# Mutational Analysis of a Nanobody Designed Against an Antibiotic Biosynthesis Monooxygenase

The target is a bacterial antibiotic biosynthesis monooxygenase.

Target sequence: MAGKVYVLASFKPADGKKDEVEAVLRGMCAPTRNEPGNEIYDLHAKTAGSDDGDSFHLFERYVDAAALDAHRETDHYKNYRATIMDLLAEPIHVVVMEGVDVAG

Starting nanobody, numbered sequentially along the chain: ELQLVESGGGLVQAGGSLTVSCAASGRTSSIIAMGWSRQAPGKERELVAGISDFGYIYYADTVKGRFTISRDNAKNTLYLQMNSLKPEDTAMYYCAAKTNPYATEGFDYWGQGTQVTVSG

All structures and binding changes described here are computational predictions, not experimental observations.

## 1. Y56H+K98H

Y56H+K98H is predicted to render the binder less potent than the starting design, and the mutant has no reliable binding pose. Originally, Tyr56 in CDR2 rests against target Thr74 and His76, while Lys98 in CDR3 hydrogen-bonds to the target backbone at Arg33, Glu35 and Asn38. A shorter, mostly neutral histidine probably cannot replace lysine's ammonium group, although either mutation could be responsible.

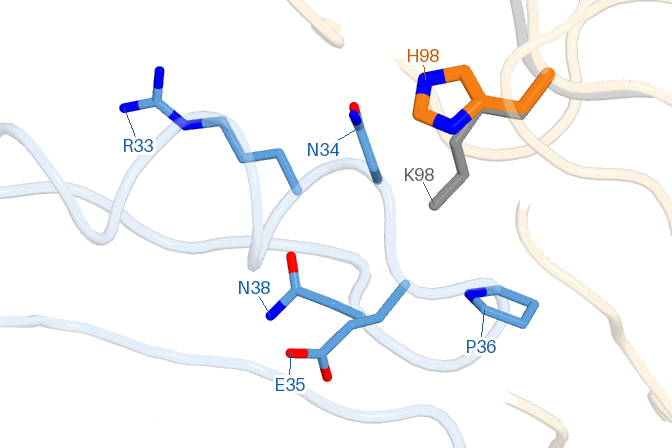
K98H overlaid on the earlier pose near target Arg33 to Pro36 and Asn38, with the old side chain gray, the new one orange and target residues blue. Dashes in these pictures mark polar contacts in a single prediction; the discussion ignores those that don't recur across predictions.

## 2. N100D+Y102S

Between N100D+Y102S and the running best, the predicted binding advantage goes to the running best. In the starting CDR3, Asn100 has no stable partner, whereas Tyr102 lies against target Arg33. The mutant cannot be placed with confidence, but serine plausibly lacks the broad face that tyrosine offers to arginine.

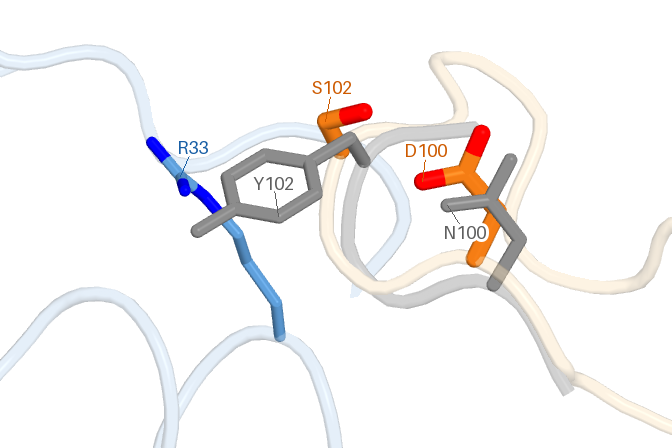
Y102S and N100D, shown with target Arg33.

## 3. Y56R+P101D

For Y56R+P101D, we would expect weaker binding than for the running best. The binder loses the ring that meets target Thr74 and His76, along with a CDR3 proline that grazes target Arg33 and Asn34. The new pose is uncertain, so added charge, lost packing and a looser loop all remain possible causes.

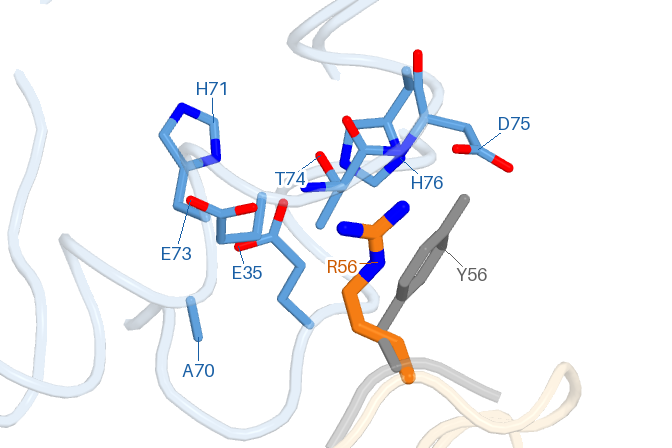
Y56R overlaid on the earlier pose, with target residues including Thr74, Asp75 and His76.

## 4. Y58F

Y58F lowers the binder's modelled potency. Tyr58 in CDR2 packs against target Val63, Asp64, Ala66 and Ala67 and hydrogen-bonds to Asp64. Phenylalanine keeps the ring and lacks only the hydroxyl, yet no dependable pose emerges. This isolated mutation suggests that the hydrogen bond helps fix the ring on its otherwise largely nonpolar patch.

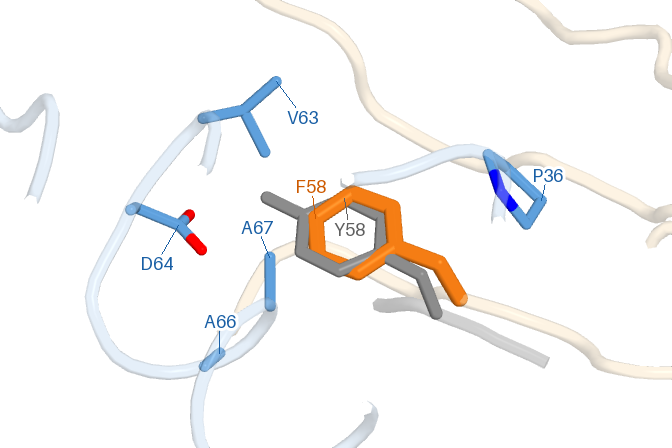
Y58F beside target Pro36, Val63, Asp64, Ala66 and Ala67.

## 5. I32Y+K98W

Against I32Y+K98W, the running best holds the advantage in computed binding. Ile32 in CDR1 originally contacts target Asn34, within the stretch whose backbone receives hydrogen bonds from binder Lys98. The mutant's placement is unresolved. Tryptophan seems poorly suited to replace a compact, charged donor among backbone carbonyls, though the larger residue at binder position 32 may also contribute.

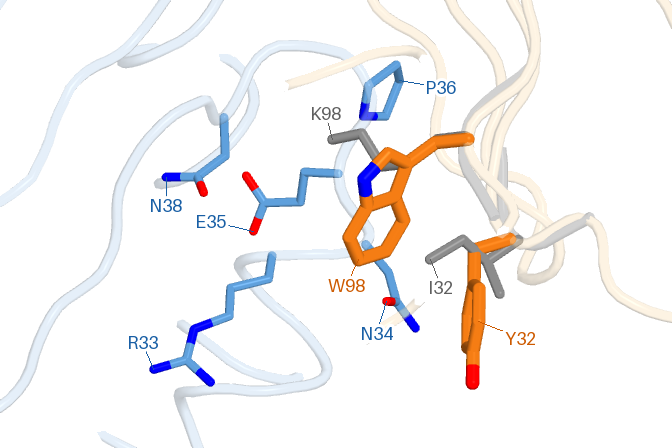
K98W and I32Y overlaid on the earlier pose near target Arg33 to Pro36 and Asn38.

## 6. Y56T+Y58F

The Y56T+Y58F mutant is expected to bind more weakly than the running best. It shortens the side chain facing target Thr74 and His76 and again removes the hydroxyl that bonds to target Asp64, leaving no trustworthy pose. Because Y58F is unfavorable alone, the result says little about threonine at binder position 56.

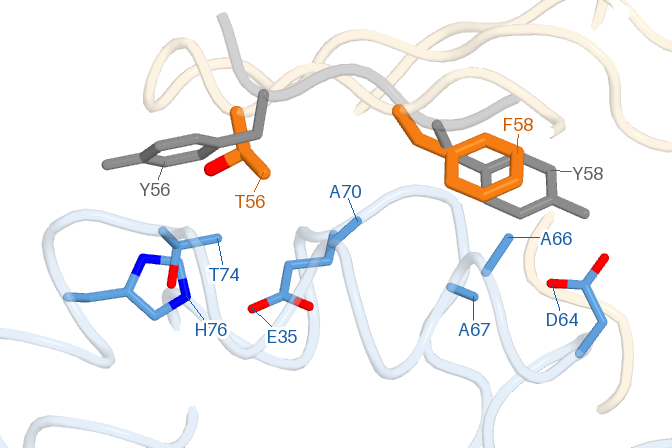
Y58F and Y56T, with target residues including Asp64, Ala67, Thr74 and His76.

## 7. F54D

F54D renders the binder far more potent in the prediction, and this mutant becomes the running best. Phe54 in CDR2 only brushes target Asn34, and Asp54 makes no persistent contact, so direct interactions do not explain the gain. One possibility is that a small, well-solvated carboxylate suits this peripheral position better than a hydrophobic ring with little to cover.

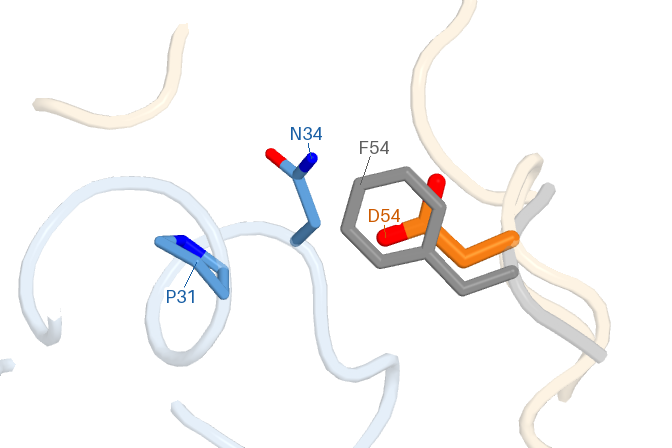
F54D near target Pro31 and Asn34.

## 8. P101E+F107V

Comparing P101E+F107V with the running best, which now carries F54D, predicted binding heavily favors the running best. There, CDR3 residues Pro101 and Phe107 sit against target Arg33 and Pro36, respectively. The mutant has no well-defined pose. Glutamate may loosen the loop, and valine may fall short of the target proline, but these effects cannot be separated.

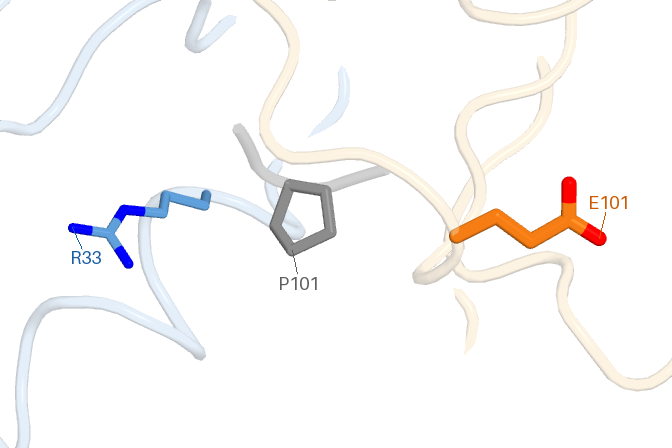
P101E overlaid on the earlier pose beside target Arg33.

## 9. N100D+A103N

For N100D+A103N, we would expect stronger binding than for the running best, and both mutations are carried forward. Their own contacts hardly change: binder position 100 still lacks a steady partner, and Asn103, like the alanine before it, only skims target Glu39. Nearby, however, binder Tyr102 gains a hydrogen bond to target Arg33, and binder Thr104 now packs against target Ile40. The pair may therefore act indirectly, by adjusting how CDR3 presents its other side chains.

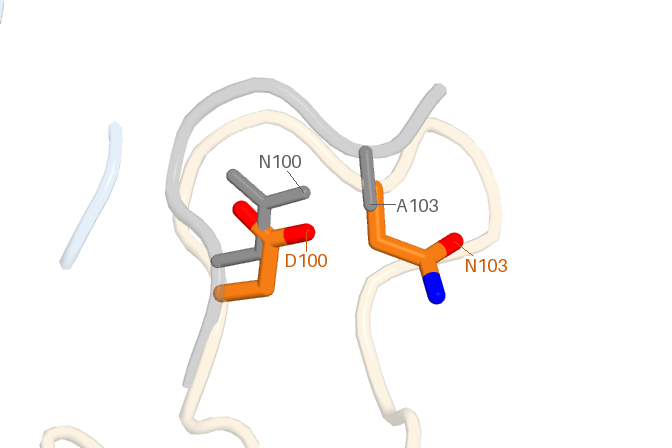
A103N and N100D, with no target residue close enough to be drawn.

## 10. Y56T

Y56T leaves the binder's predicted potency about the same and is not retained. Tyr56 contacts target Thr74 and His76, whereas threonine reaches only Thr74. The aromatic ring and its contact with the histidine thus appear dispensable, which is consistent with Y58F being the main liability in mutant 6.

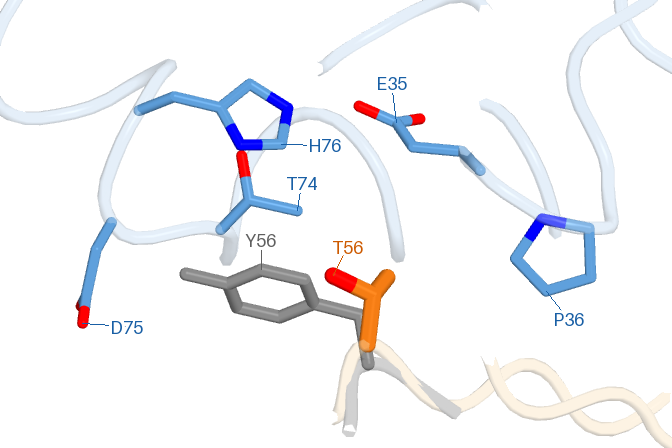
Y56T, with target residues including Thr74, Asp75 and His76.

## 11. A33V+P101G

Set against A33V+P101G, the running best has a large advantage in modelled binding. The binder's Ala33, in CDR1, normally fits against target Pro36, and its Pro101 against target Arg33. No credible pose is obtained for the mutant. Branched valine could crowd a close fit, while glycine removes proline's packing surface and its restraint on the backbone.

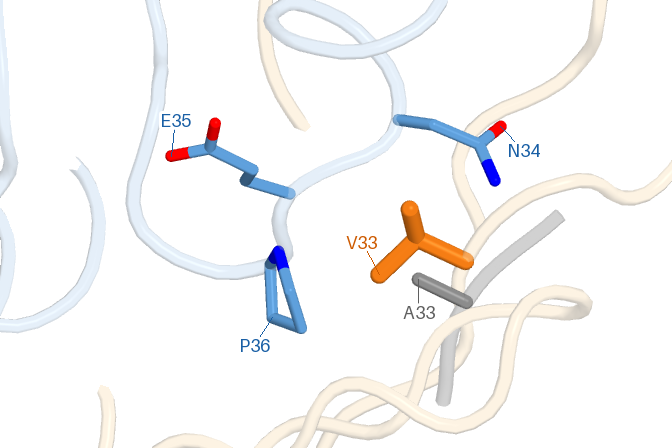
Binder mutation A33V beside target Asn34, Glu35 and Pro36.

## 12. K98W+Y102E

The K98W+Y102E mutant is expected to bind far more weakly than the running best. It removes both the lysine that bonds to the target backbone and the tyrosine that packs and hydrogen-bonds with target Arg33. Glutamate could in principle pair with that arginine, but the pose is too uncertain to support any such compensation.

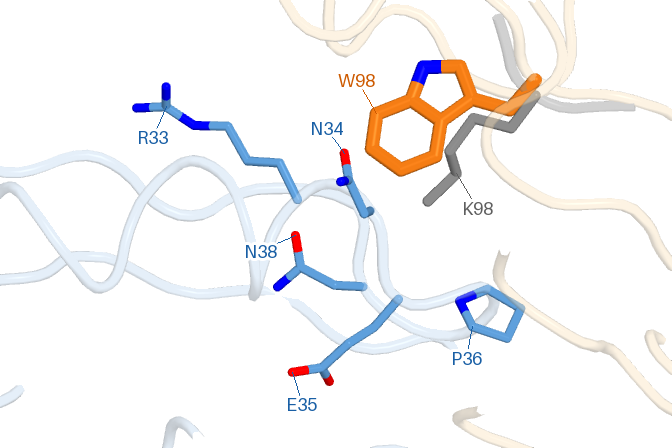
K98W overlaid on the earlier pose near target Arg33 to Pro36 and Asn38.

## 13. I51T+T104A

I51T+T104A is computed to make the binder less potent. At CDR2 position 51, either residue makes only glancing contact with target Pro36. In CDR3, Ala104 preserves the backbone hydrogen bond to target Arg61 but loses threonine's packing against target Ile40. That loss is the visible explanation, although a polar residue at position 51 might also disturb the nanobody's own packing.

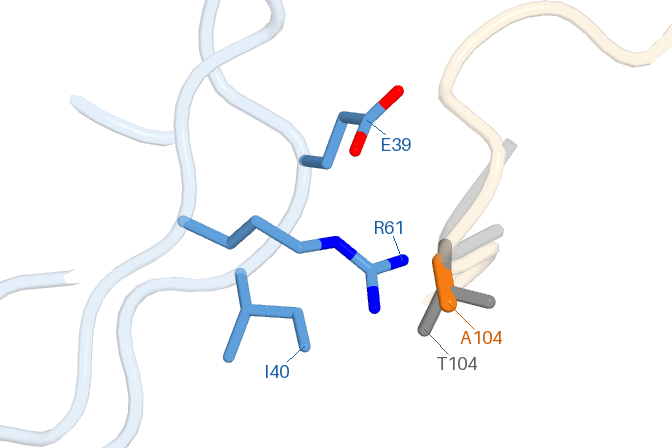
T104A beside target Glu39, Ile40 and Arg61.

## 14. Y56P+I57V

Between Y56P+I57V and the running best, predicted binding favors the running best. Binder Pro56 keeps contact with target Thr74 but not His76, and Val57 gives up isoleucine's faint contact with target Ala70. Since Y56T loses the same histidine contact without penalty, proline's constraint on the CDR2 backbone or the shorter residue at position 57 is a likelier cause.

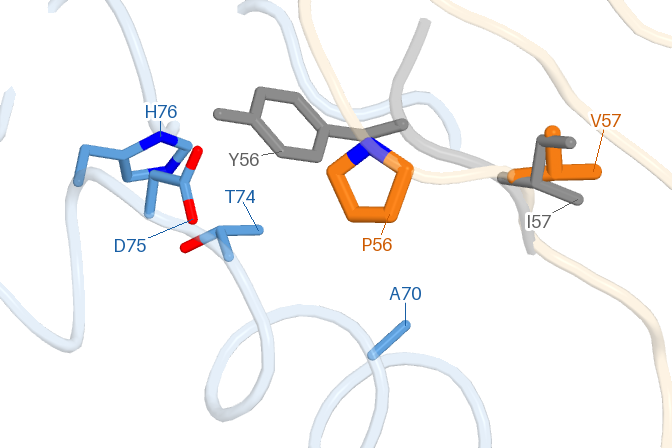
Y56P and I57V near target Ala70, Thr74, Asp75 and His76.

## 15. I32Y+P101W

For I32Y+P101W, we would expect much weaker binding than for the running best. Binder Tyr32 still meets target Asn34, but Trp101 lies against target Ala30, whereas proline met Arg33. Binder Tyr102 also loses its packing and hydrogen bond with target Arg33, and binder Thr104 no longer rests on target Ile40. The added bulk appears to displace CDR3, plausibly through the tryptophan, although neither mutation is tested alone.

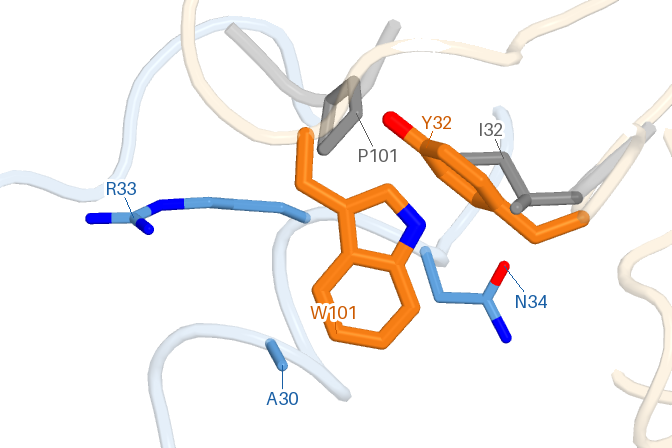
P101W and I32Y beside target Ala30, Arg33 and Asn34.

## 16. Y56D+E105Q

Y56D+E105Q is predicted to render the binder more potent, and both mutations join the running best. Binder Asp56 retains packing with target Thr74 alone. In CDR3, Glu105 lightly touches target Lys4 and Glu39, and Gln105 only the latter. No new contact accounts for the gain. Removing a negative charge near target Glu39 may ease repulsion, or aspartate may suit position 56, but the credit belongs to the pair.

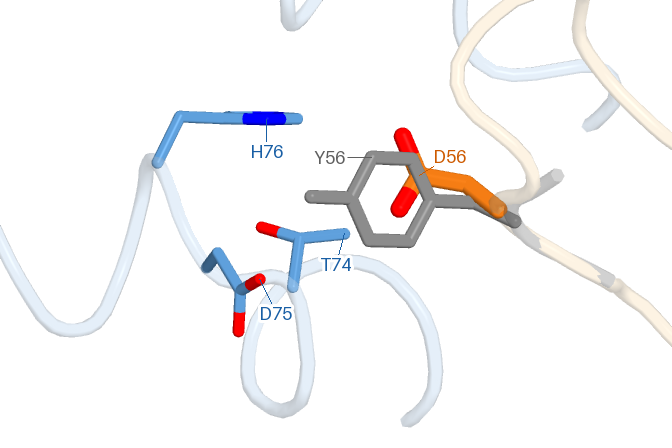
Y56D beside target Thr74, Asp75 and His76.

## 17. Y58T+T104V

Against Y58T+T104V, the running best has a wide lead in computed binding, and the mutant lacks a settled pose. Threonine is probably too short to reproduce binder Tyr58's packing or its bond to target Asp64. Valine resembles binder Thr104 in shape but removes a hydroxyl from the residue that engages target Ile40 and Arg61, so it may share responsibility.

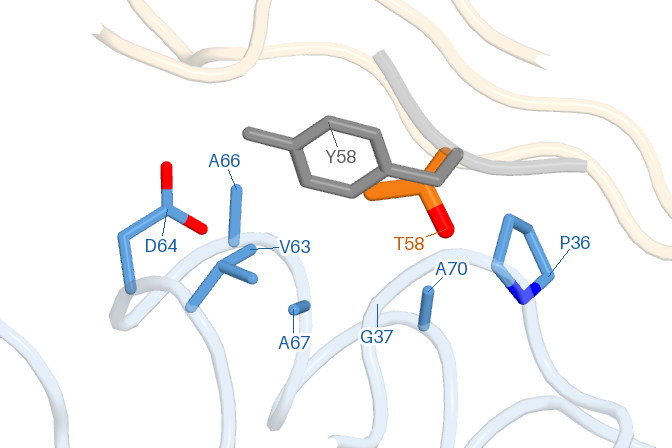
Y58T, with target residues including Val63, Asp64, Ala66 and Ala67.

## 18. S52T

The S52T mutant is expected to bind more weakly than the running best. Ser52 in CDR2 just grazes target Asn34 and Pro36, whereas Thr52 packs directly against the proline. Closer contact is not necessarily favorable: the extra methyl group may crowd a target loop that binder Ala33 and Phe107 already touch.

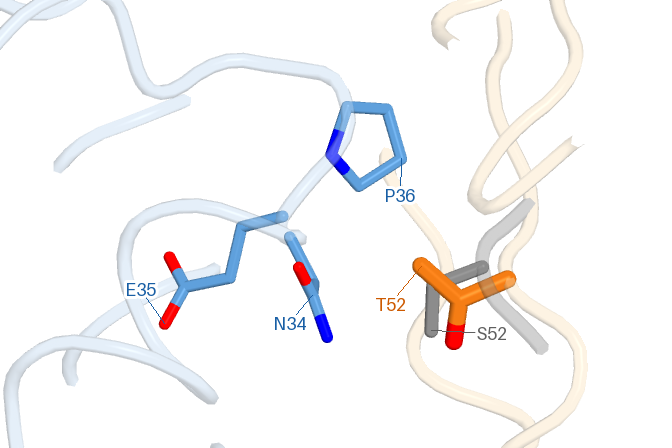
S52T beside target Asn34, Glu35 and Pro36.

## 19. Y58W+Y102T

Y58W+Y102T sharply reduces the binder's predicted potency and yields no convincing pose. Both original tyrosines combine packing with a hydrogen bond, Tyr58 to target Asp64 and Tyr102 to target Arg33. Tryptophan is larger and places its donor differently, while threonine holds its hydroxyl close to the backbone, so probably neither reproduces the original geometry.

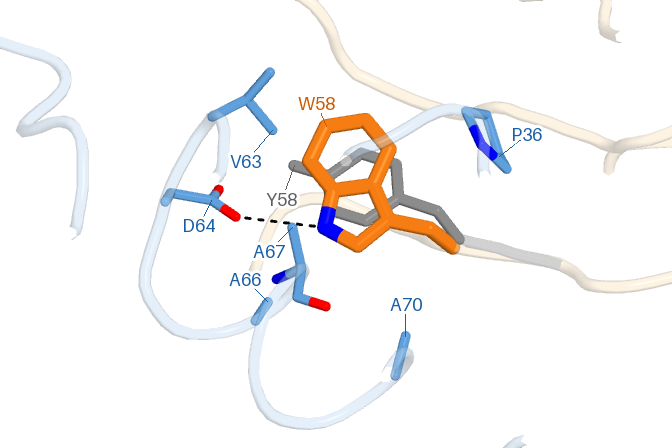
Y58W, with target residues including Val63, Asp64, Ala66 and Ala67.

## The Final Design and the Target's Preferences

The best design overall is F54D+Y56D+N100D+A103N+E105Q, which has a confidently modelled interface and is predicted to bind far better than the start.

Final sequence: ELQLVESGGGLVQAGGSLTVSCAASGRTSSIIAMGWSRQAPGKERELVAGISDDGDIYYADTVKGRFTISRDNAKNTLYLQMNSLKPEDTAMYYCAAKTDPYNTQGFDYWGQGTQVTVSG

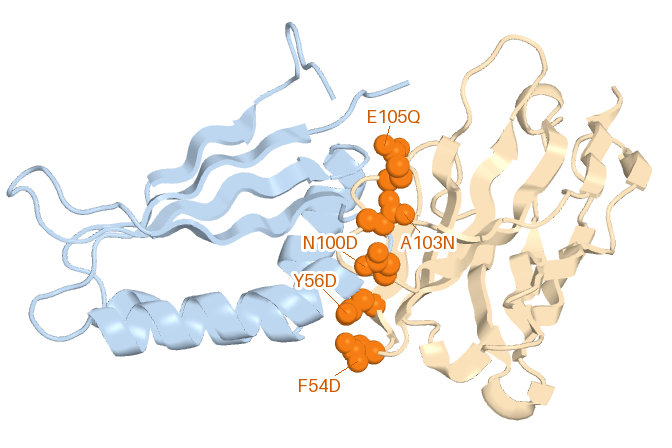
The final complex, with the target pale blue, the binder pale orange and side chains that differ from the start as orange spheres.

The predictions favor a binder that pairs close packing with well-placed hydrogen bonds. Tyrosine at position 58 has the most direct support, its ring covering the target's Val63 to Ala67 patch and its hydroxyl reaching Asp64. Paired mutations also point to keeping Lys98 for the target backbone at Arg33, Glu35 and Asn38, Pro101 and Tyr102 for target Arg33, and Thr104 for target Ile40 and Arg61. Nonpolar binder residues complete the interface: Ala33 and Phe107 on target Pro36, Ile32 on target Asn34, and framework Leu47 on target Val63.

The predicted gains come from polar residues around this core, namely aspartate at binder position 54 and the pairs Asp100 with Asn103 and Asp56 with Gln105. Position 56 needs no aromatic ring. The predictions disfavor removing the Tyr58 hydroxyl or enlarging Ser52 to threonine. With the caution due to paired mutations, they also argue against proline at position 56, aromatic replacements for Lys98, and substitution of Pro101 or Tyr102.